Biochemist: Which surface of the target does this minibinder cover? The target is [ribosomal protein bS18]-alanine N-acetyltransferase from Thermodesulfobacteriales, and the binder has 74 residues.

Target sequence: MRIEDIRIRRARSSDLPQILAIEKESFPTPWSKEAFLKEFEKKNGVFLVIEEASEILGYICFWVIADEMHLANLAVRRDYRQKGLGKKLLEVALETAKRYGAKRALLEVRERNLAAIRLYQSLGFKFEGRRPRYYSDTGEDALLMGLSLT

Starting binder: SLEEEIKELMKKLEEMKEEAMKYKGNSEEDNKEYDRRNGEIFHLLRYIYALEDVLRRKMEERGEGRVDFFGNFQ

Structural biologist: The binder's second helix lies across target helices, strands and loops. That surface mixes aromatic residues, such as Trp31, Trp63 and Tyr134, with charged ones, such as Glu39, Glu68, Glu108 and Arg131. All the structures and binding outcomes here are computed estimates, and none has been measured.

Biochemist: Would a variant with p.Arg46Leu, p.Tyr47Trp and p.Ala50Gln hurt the binder's grip?

Structural biologist: Binder Arg46 forms a salt bridge with target Glu108 and hydrogen-bonds to the backbone of Leu71 and Ala72. Binder Tyr47 hydrogen-bonds to target Asn44 and rests against Lys42, Trp63 and Ile65, while Ala50 meets target Trp63 and His70. Yes, predicted binding is far weaker, so the starting design remains the current lead. No reliable pose emerges. Losing the salt bridge while crowding the surface near Trp63 could be responsible, but the effects can't be separated.

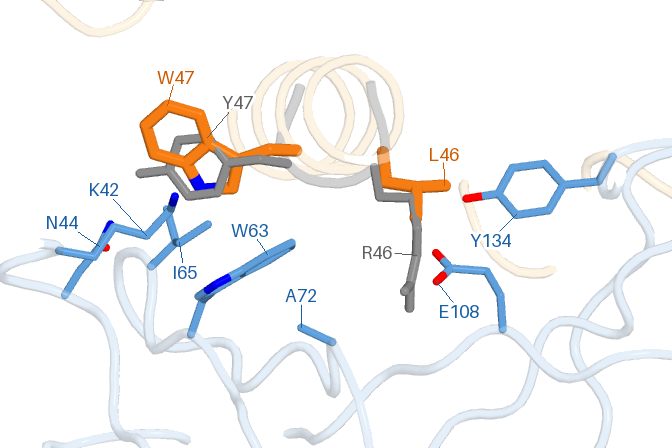
Binder p.Arg46Leu and p.Tyr47Trp are overlaid on the earlier pose, with old side chains gray, new ones orange, and target residues including Asn44, Trp63 and Glu108 blue. Dashes in these pictures mark polar contacts in a single prediction; a bond that most other predictions lack is treated as absent in the text.

Biochemist: Suppose p.Glu40Asp, p.His43Phe and p.Asp53Glu go in. What happens to binding?

Structural biologist: Binder Glu40 hydrogen-bonds to target Ser32, and Asp53 touches target His70. Binder His43 sits against target Trp31 and Ala35 and hydrogen-bonds to Glu39. Predicted binding decreases. Asp40 keeps its hydrogen bond, but Phe43, despite broader packing, cannot make one to Glu39, and Glu53 approaches the like-charged target Glu68. Either could contribute.

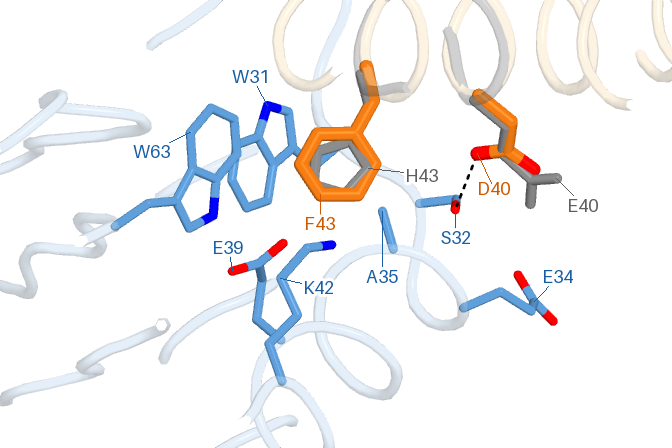
Binder p.His43Phe and p.Glu40Asp are shown with target Trp31, Ser32, Glu39 and Trp63.

Biochemist: What is the expected affinity change for p.Gly71Gln?

Structural biologist: Gly71 lies in a binder loop with no consistent target contact. None to speak of is predicted, and the substitution isn't kept. Gln71 doesn't engage the target either. A salt bridge appears between binder Arg36 and target Glu34, without evident benefit.

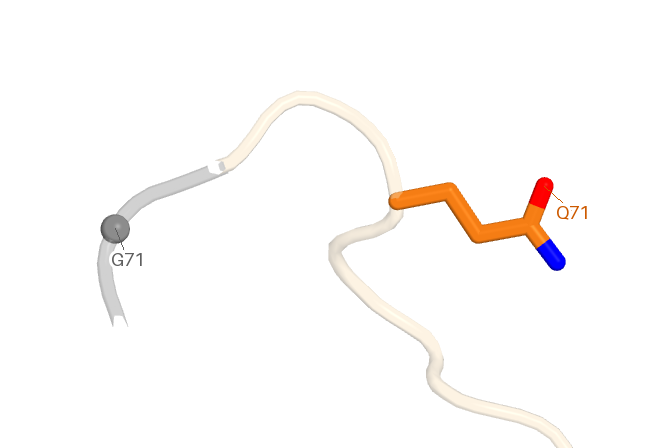
Binder p.Gly71Gln is shown with the old binder overlaid on the new pose and no target residue close enough to draw.

Biochemist: What would you expect from p.Arg57Lys?

Structural biologist: Binder Arg57, on the second helix, makes a salt bridge with target Glu68 and lies against both it and Arg104. Expect weaker binding, likely. Lys57 loses the bridge and the packing yet stays near the positive Arg104. Arginine's longer reach and flat guanidinium group may matter beyond its charge.

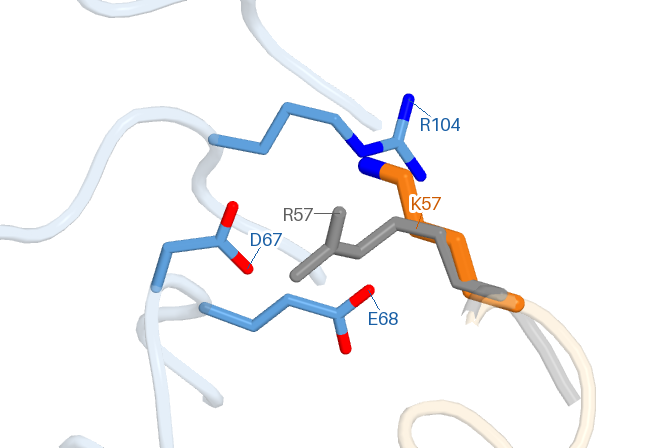
Binder p.Arg57Lys is shown with target Asp67, Glu68 and Arg104.

Biochemist: Would p.Lys12Ser loosen the binder's hold?

Structural biologist: Lys12, on the binder's first helix, sits near the like-charged target Lys38. No, modelled binding holds steady, and the current lead stays. Ser12 has no lasting target contact, and binder Arg36 again pairs with target Glu34. The repulsion between the lysines probably costs little.

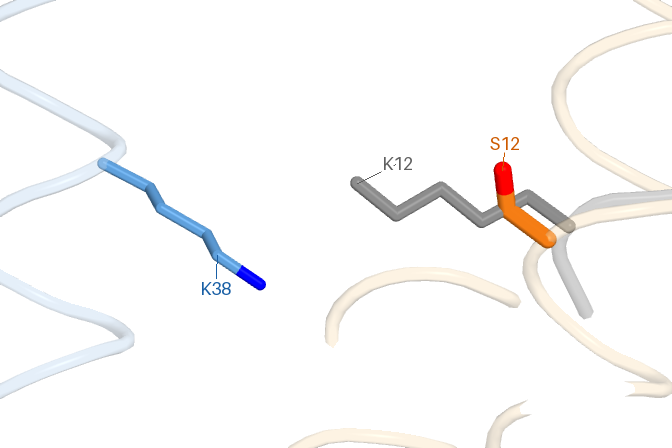
Binder p.Lys12Ser is shown with target Lys38.

Biochemist: Say p.His43Ser, p.Asp53Pro and p.Val54Ile come together. What happens?

Structural biologist: Binder His43 has its hydrogen bond to target Glu39, Asp53 touches target His70, and Val54 meets target Ile65 and Glu68. Computed binding decreases. Ser43 retains only Trp31, Ile54 only Ile65, and Pro53 has no regular partner. Binder Glu40 also trades target Ser32 for a salt bridge with Lys38. The lost Glu39 bond and a proline within the helix are both plausible causes.

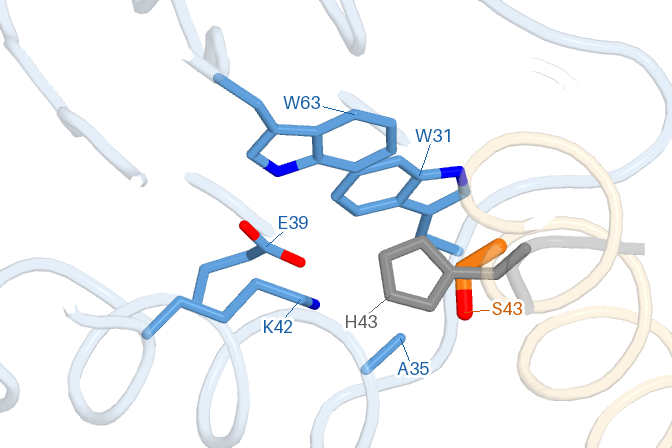
Binder p.His43Ser is shown with target Trp31, Ala35 and Glu39.

Biochemist: What affinity change is expected for p.Gly71Val?

Structural biologist: That is the binder's loop glycine, which has no steady partner. Essentially none is predicted, so glycine stays. Valine, like glutamine, finds no stable contact, suggesting that this position contributes little to the interface.

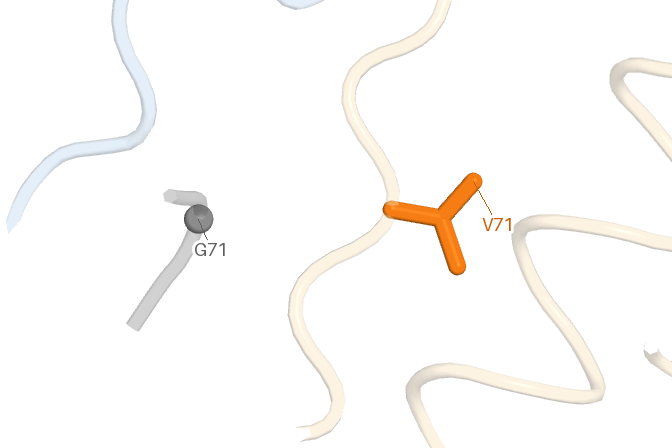
Binder p.Gly71Val is shown with the old binder overlaid on the new pose and no target residue within drawing range.

Biochemist: What would you expect if p.Leu45Phe and p.Ala50Val were applied?

Structural biologist: On the binder's second helix, Leu45 makes no consistent contact, while Ala50 faces target Trp63 and His70. Expect stronger binding, probably, and this variant becomes the current lead. Phe45 reaches target Tyr134, and Val50 keeps alanine's partners with a larger nonpolar side chain. Elsewhere, binder Arg36 pairs with target Glu34 and Val54 shifts from target Glu68 to His70, though Glu40 loses its bond to target Ser32. Fuller packing against the aromatic rings may explain the gain, but neither substitution is isolated.

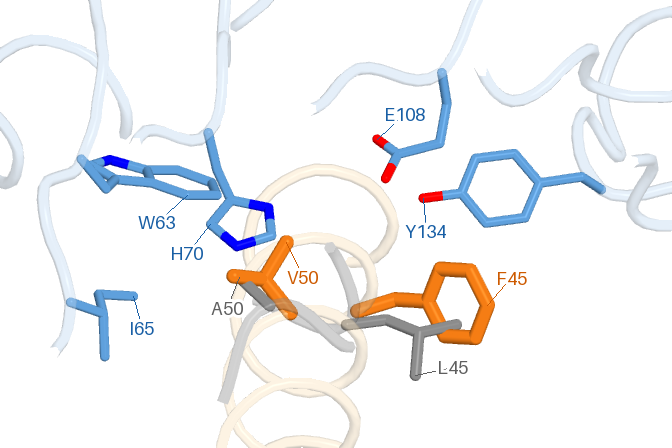
Binder p.Ala50Val and p.Leu45Phe are shown with target Trp63, His70 and Tyr134.

Biochemist: Would adding p.Leu51Pro and p.Lys58Met hurt the grip?

Structural biologist: Binder Leu51 rests on target Ile65, and Lys58 only grazes target Ala66. Yes, predicted binding weakens greatly, and there is no trustworthy pose to inspect. Proline lacks the backbone hydrogen-bond donor a helix uses, so it is the likelier culprit, although methionine can't be cleared.

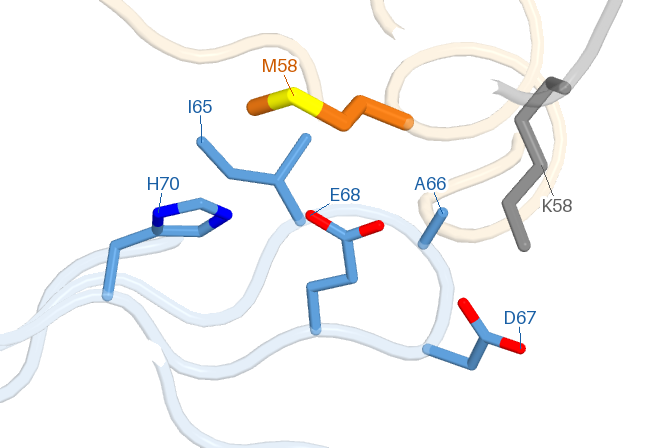
Binder p.Lys58Met is overlaid on the earlier pose beside target Ile65, Ala66 and Asp67.

Biochemist: If p.His43Ile goes in alone, what happens to binding?

Structural biologist: Binder His43 still contacts target Trp31 and Ala35 and hydrogen-bonds to Glu39. Binding is predicted to fall. Ile43 keeps only Trp31. Binder Glu40 regains target Ser32, but Tyr49 and Val54 lose their packing against target Tyr134 and His70, respectively. Taken with the phenylalanine and serine variants, this suggests that the site favors a polar group able to reach Glu39.

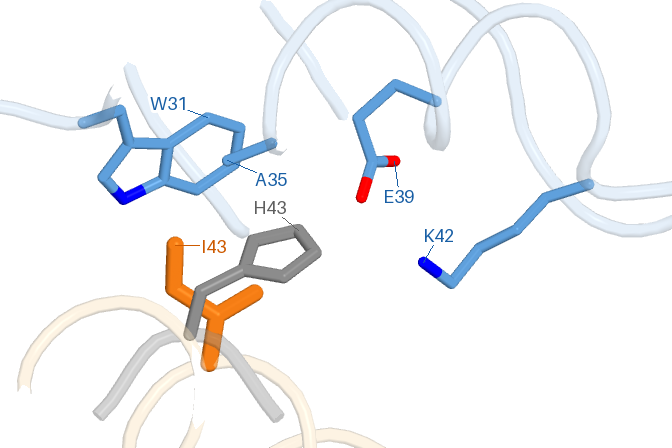
Binder p.His43Ile is shown with target Trp31, Ala35, Glu39 and Lys42.

Biochemist: And the expected affinity change for p.His43Tyr?

Structural biologist: The same histidine contacts are at stake, with target Trp31, Ala35 and Glu39. An increase is predicted, making this the current lead. Tyr43 preserves those interactions, adds packing against target Lys38 and Glu39, and hydrogen-bonds to Lys42 as well. It probably suits the site because its ring covers nonpolar surface while its hydroxyl can both donate and accept hydrogen bonds.

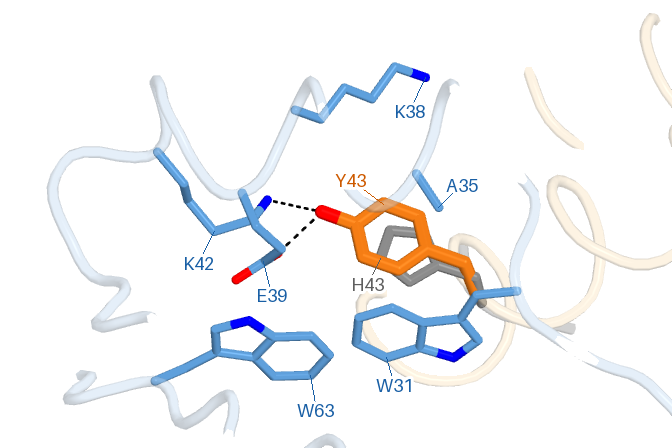
Binder p.His43Tyr is shown with target Trp31, Ala35, Lys38, Glu39 and Lys42.

Biochemist: What would you expect from p.Lys12Asp, p.Arg46Lys and p.Tyr49Lys together?

Structural biologist: Binder Lys12 just brushes target Lys38. Arg46 has its bridge to target Glu108 and its backbone hydrogen bonds, while Tyr49 lies against target Arg131 and Tyr134 and hydrogen-bonds to the former. Expect tighter binding, probably, and all three pass into the current lead. Lys46 keeps the bridge and contacts target Trp63 and Ala72, but loses the backbone bonds. Lys49 hardly reaches tyrosine's partners, and Asp12 has no steady contact. The contacts don't explain the gain, and no single substitution can claim it.

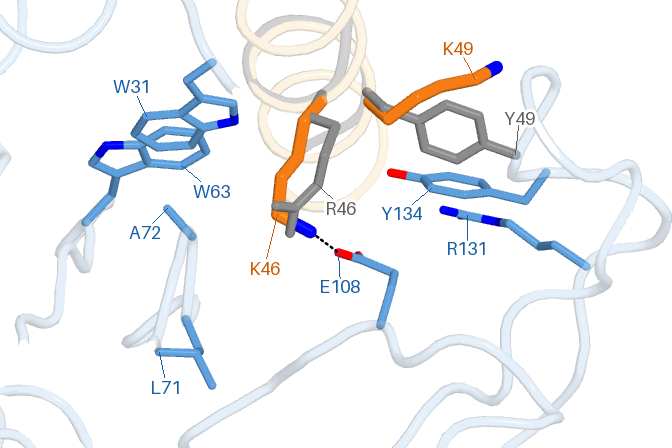
Binder p.Arg46Lys and p.Tyr49Lys are shown with target Trp63, Ala72, Glu108, Arg131 and Tyr134.

Biochemist: Would p.Gly39Leu with p.Phe42Trp weaken the hold?

Structural biologist: Binder Gly39 skims the target loop from Thr29 to Ser32, and Phe42 nestles against target Thr29 and Tyr135. Yes, modelled binding weakens. Leu39 gains no firm contact, Trp42 keeps Thr29 but loses Tyr135, and binder Lys46 comes away from target Trp63. The added bulk may fit poorly beside these loops.

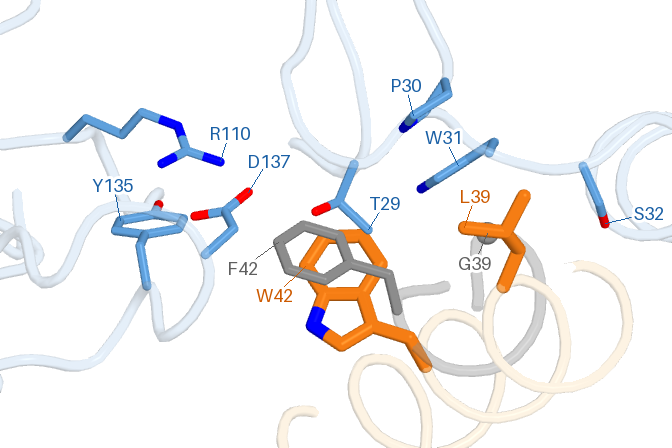
Binder p.Phe42Trp and p.Gly39Leu are shown with target Thr29, Pro30, Ser32 and Tyr135.

Biochemist: Suppose the substitutions are p.Arg36Ile, p.Tyr43Lys and p.Tyr47Lys. What happens then?

Structural biologist: Binder Arg36 pairs with target Glu34. Tyr43 bonds to target Glu39 and Lys42, and Tyr47 bonds to target Asn44 while leaning on Lys42 and Trp63. Predicted binding drops sharply, with no dependable pose. Replacing both rings with positive charges near target Lys42 is a plausible cause, and the lost salt bridge may add to it.

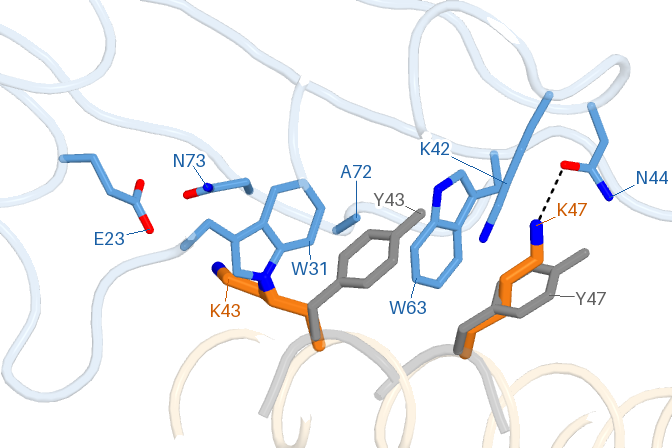
Binder p.Tyr43Lys and p.Tyr47Lys are shown with target Trp31, Lys42, Asn44 and Trp63.

Biochemist: How is affinity expected to change with p.Lys49Phe?

Structural biologist: Binder Lys49 has only glancing contact with target Arg131 and Tyr134. No real change is predicted, so lysine stays. Phe49 settles against both and against target Glu108, but binder Phe42 loses target Tyr135, and Asp53 loses its salt bridge to target Arg131. The gains and losses may cancel.

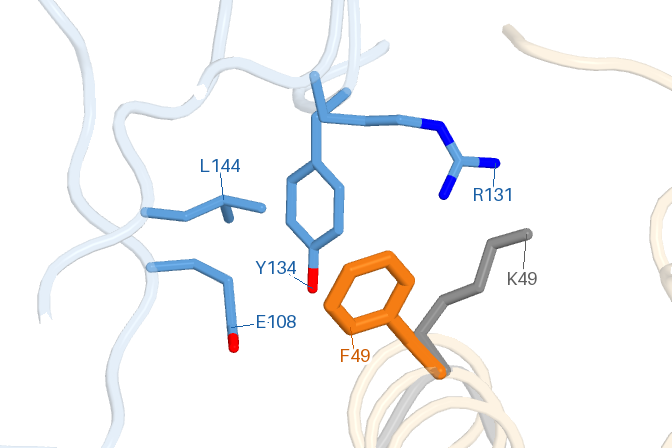
Binder p.Lys49Phe is shown with target Glu108, Arg131 and Tyr134.

Biochemist: What would you expect from p.Arg57Lys in the current lead?

Structural biologist: Binder Arg57 still lies along target Glu68 and forms a salt bridge with it. Weaker binding is again the prediction. This time Lys57 bridges to both target Asp67 and Glu68, yet it no longer packs against Glu68, and binder Tyr47, Leu51 and Val54 each lose some packing. The Glu68 packing disappears in both lysine variants, so arginine's shape probably matters.

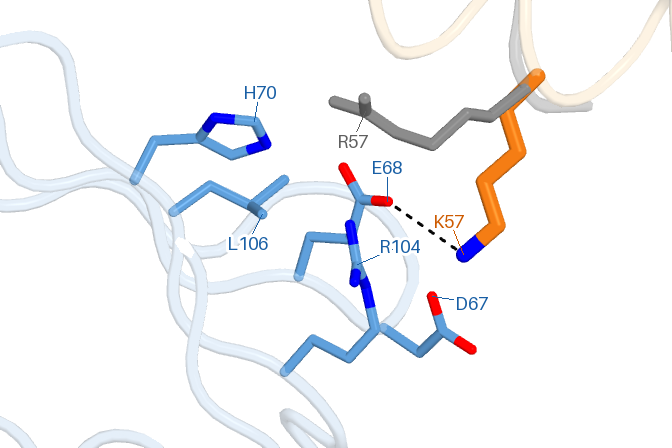
Binder p.Arg57Lys is shown with target Asp67, Glu68, His70 and Arg104.

Biochemist: Would p.Gly39Met, p.Glu40Ala and p.Asp53Tyr hurt the grip?

Structural biologist: Binder Gly39 lightly touches the target loop around Pro30. Glu40 and Asp53 now form salt bridges with target Lys38 and Arg131, respectively, though each also sits near a target glutamate. Yes, computed binding is much weaker, and the variant can't be placed with confidence. Removing both bridges while adding bulk may be the reason.

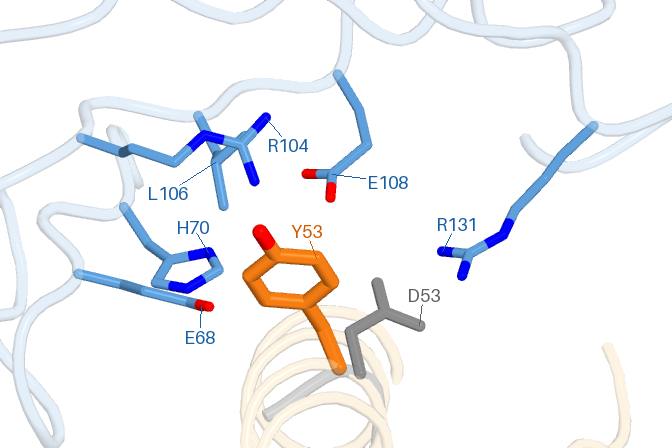
Binder p.Asp53Tyr is overlaid on the earlier pose beside target His70, Glu108 and Arg131.

Biochemist: Which design comes out best overall?

Structural biologist: The one carrying p.Lys12Asp, p.His43Tyr, p.Leu45Phe, p.Arg46Lys, p.Tyr49Lys and p.Ala50Val. It is predicted to bind far better than the start, with a confidently modelled interface.

Final binder: SLEEEIKELMKDLEEMKEEAMKYKGNSEEDNKEYDRRNGEIFYLFKYIKVLEDVLRRKMEERGEGRVDFFGNFQ

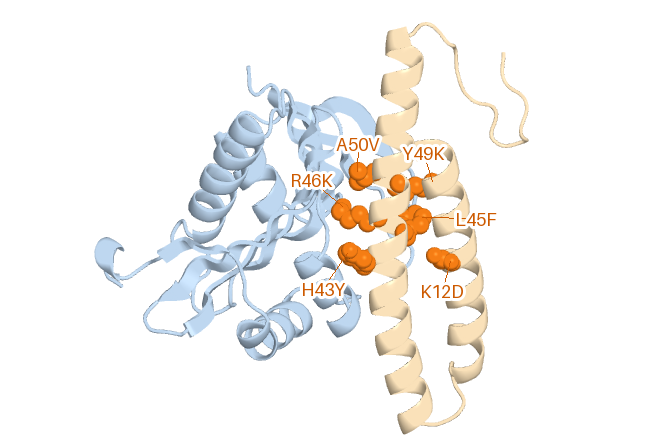
The whole final complex is shown with the target pale blue, the binder pale orange, and side chains that differ from the start as orange spheres.

Biochemist: So what does this target want from a binder?

Structural biologist: The predictions favor an unbroken helix with aromatic and nonpolar contacts, supported by salt bridges. The clearest preferences are tyrosine at binder position 43, bonding to target Glu39 and Lys42, and arginine over lysine at 57, against target Glu68.

With less certainty, since these positions change only in combinations, they favor Phe42 and Phe45 against the target's loop tyrosines, Tyr47 beside target Asn44 and Trp63, and a positive charge at 46 for target Glu108. Aliphatic side chains at binder positions 50, 51 and 54 cover target Trp63, Ile65 and His70, while acids at 40 and 53 pair with target Lys38 and Arg131. Lone substitutions at binder positions 12, 49 and 71 make little predicted difference.

The predictions argue against side chains at 43 that cannot hydrogen-bond to target Glu39. More tentatively, they disfavor proline in the binding helix, extra bulk at 39 and 42, lysines replacing the tyrosines at 43 and 47, and stripping away the charges that pair with the target.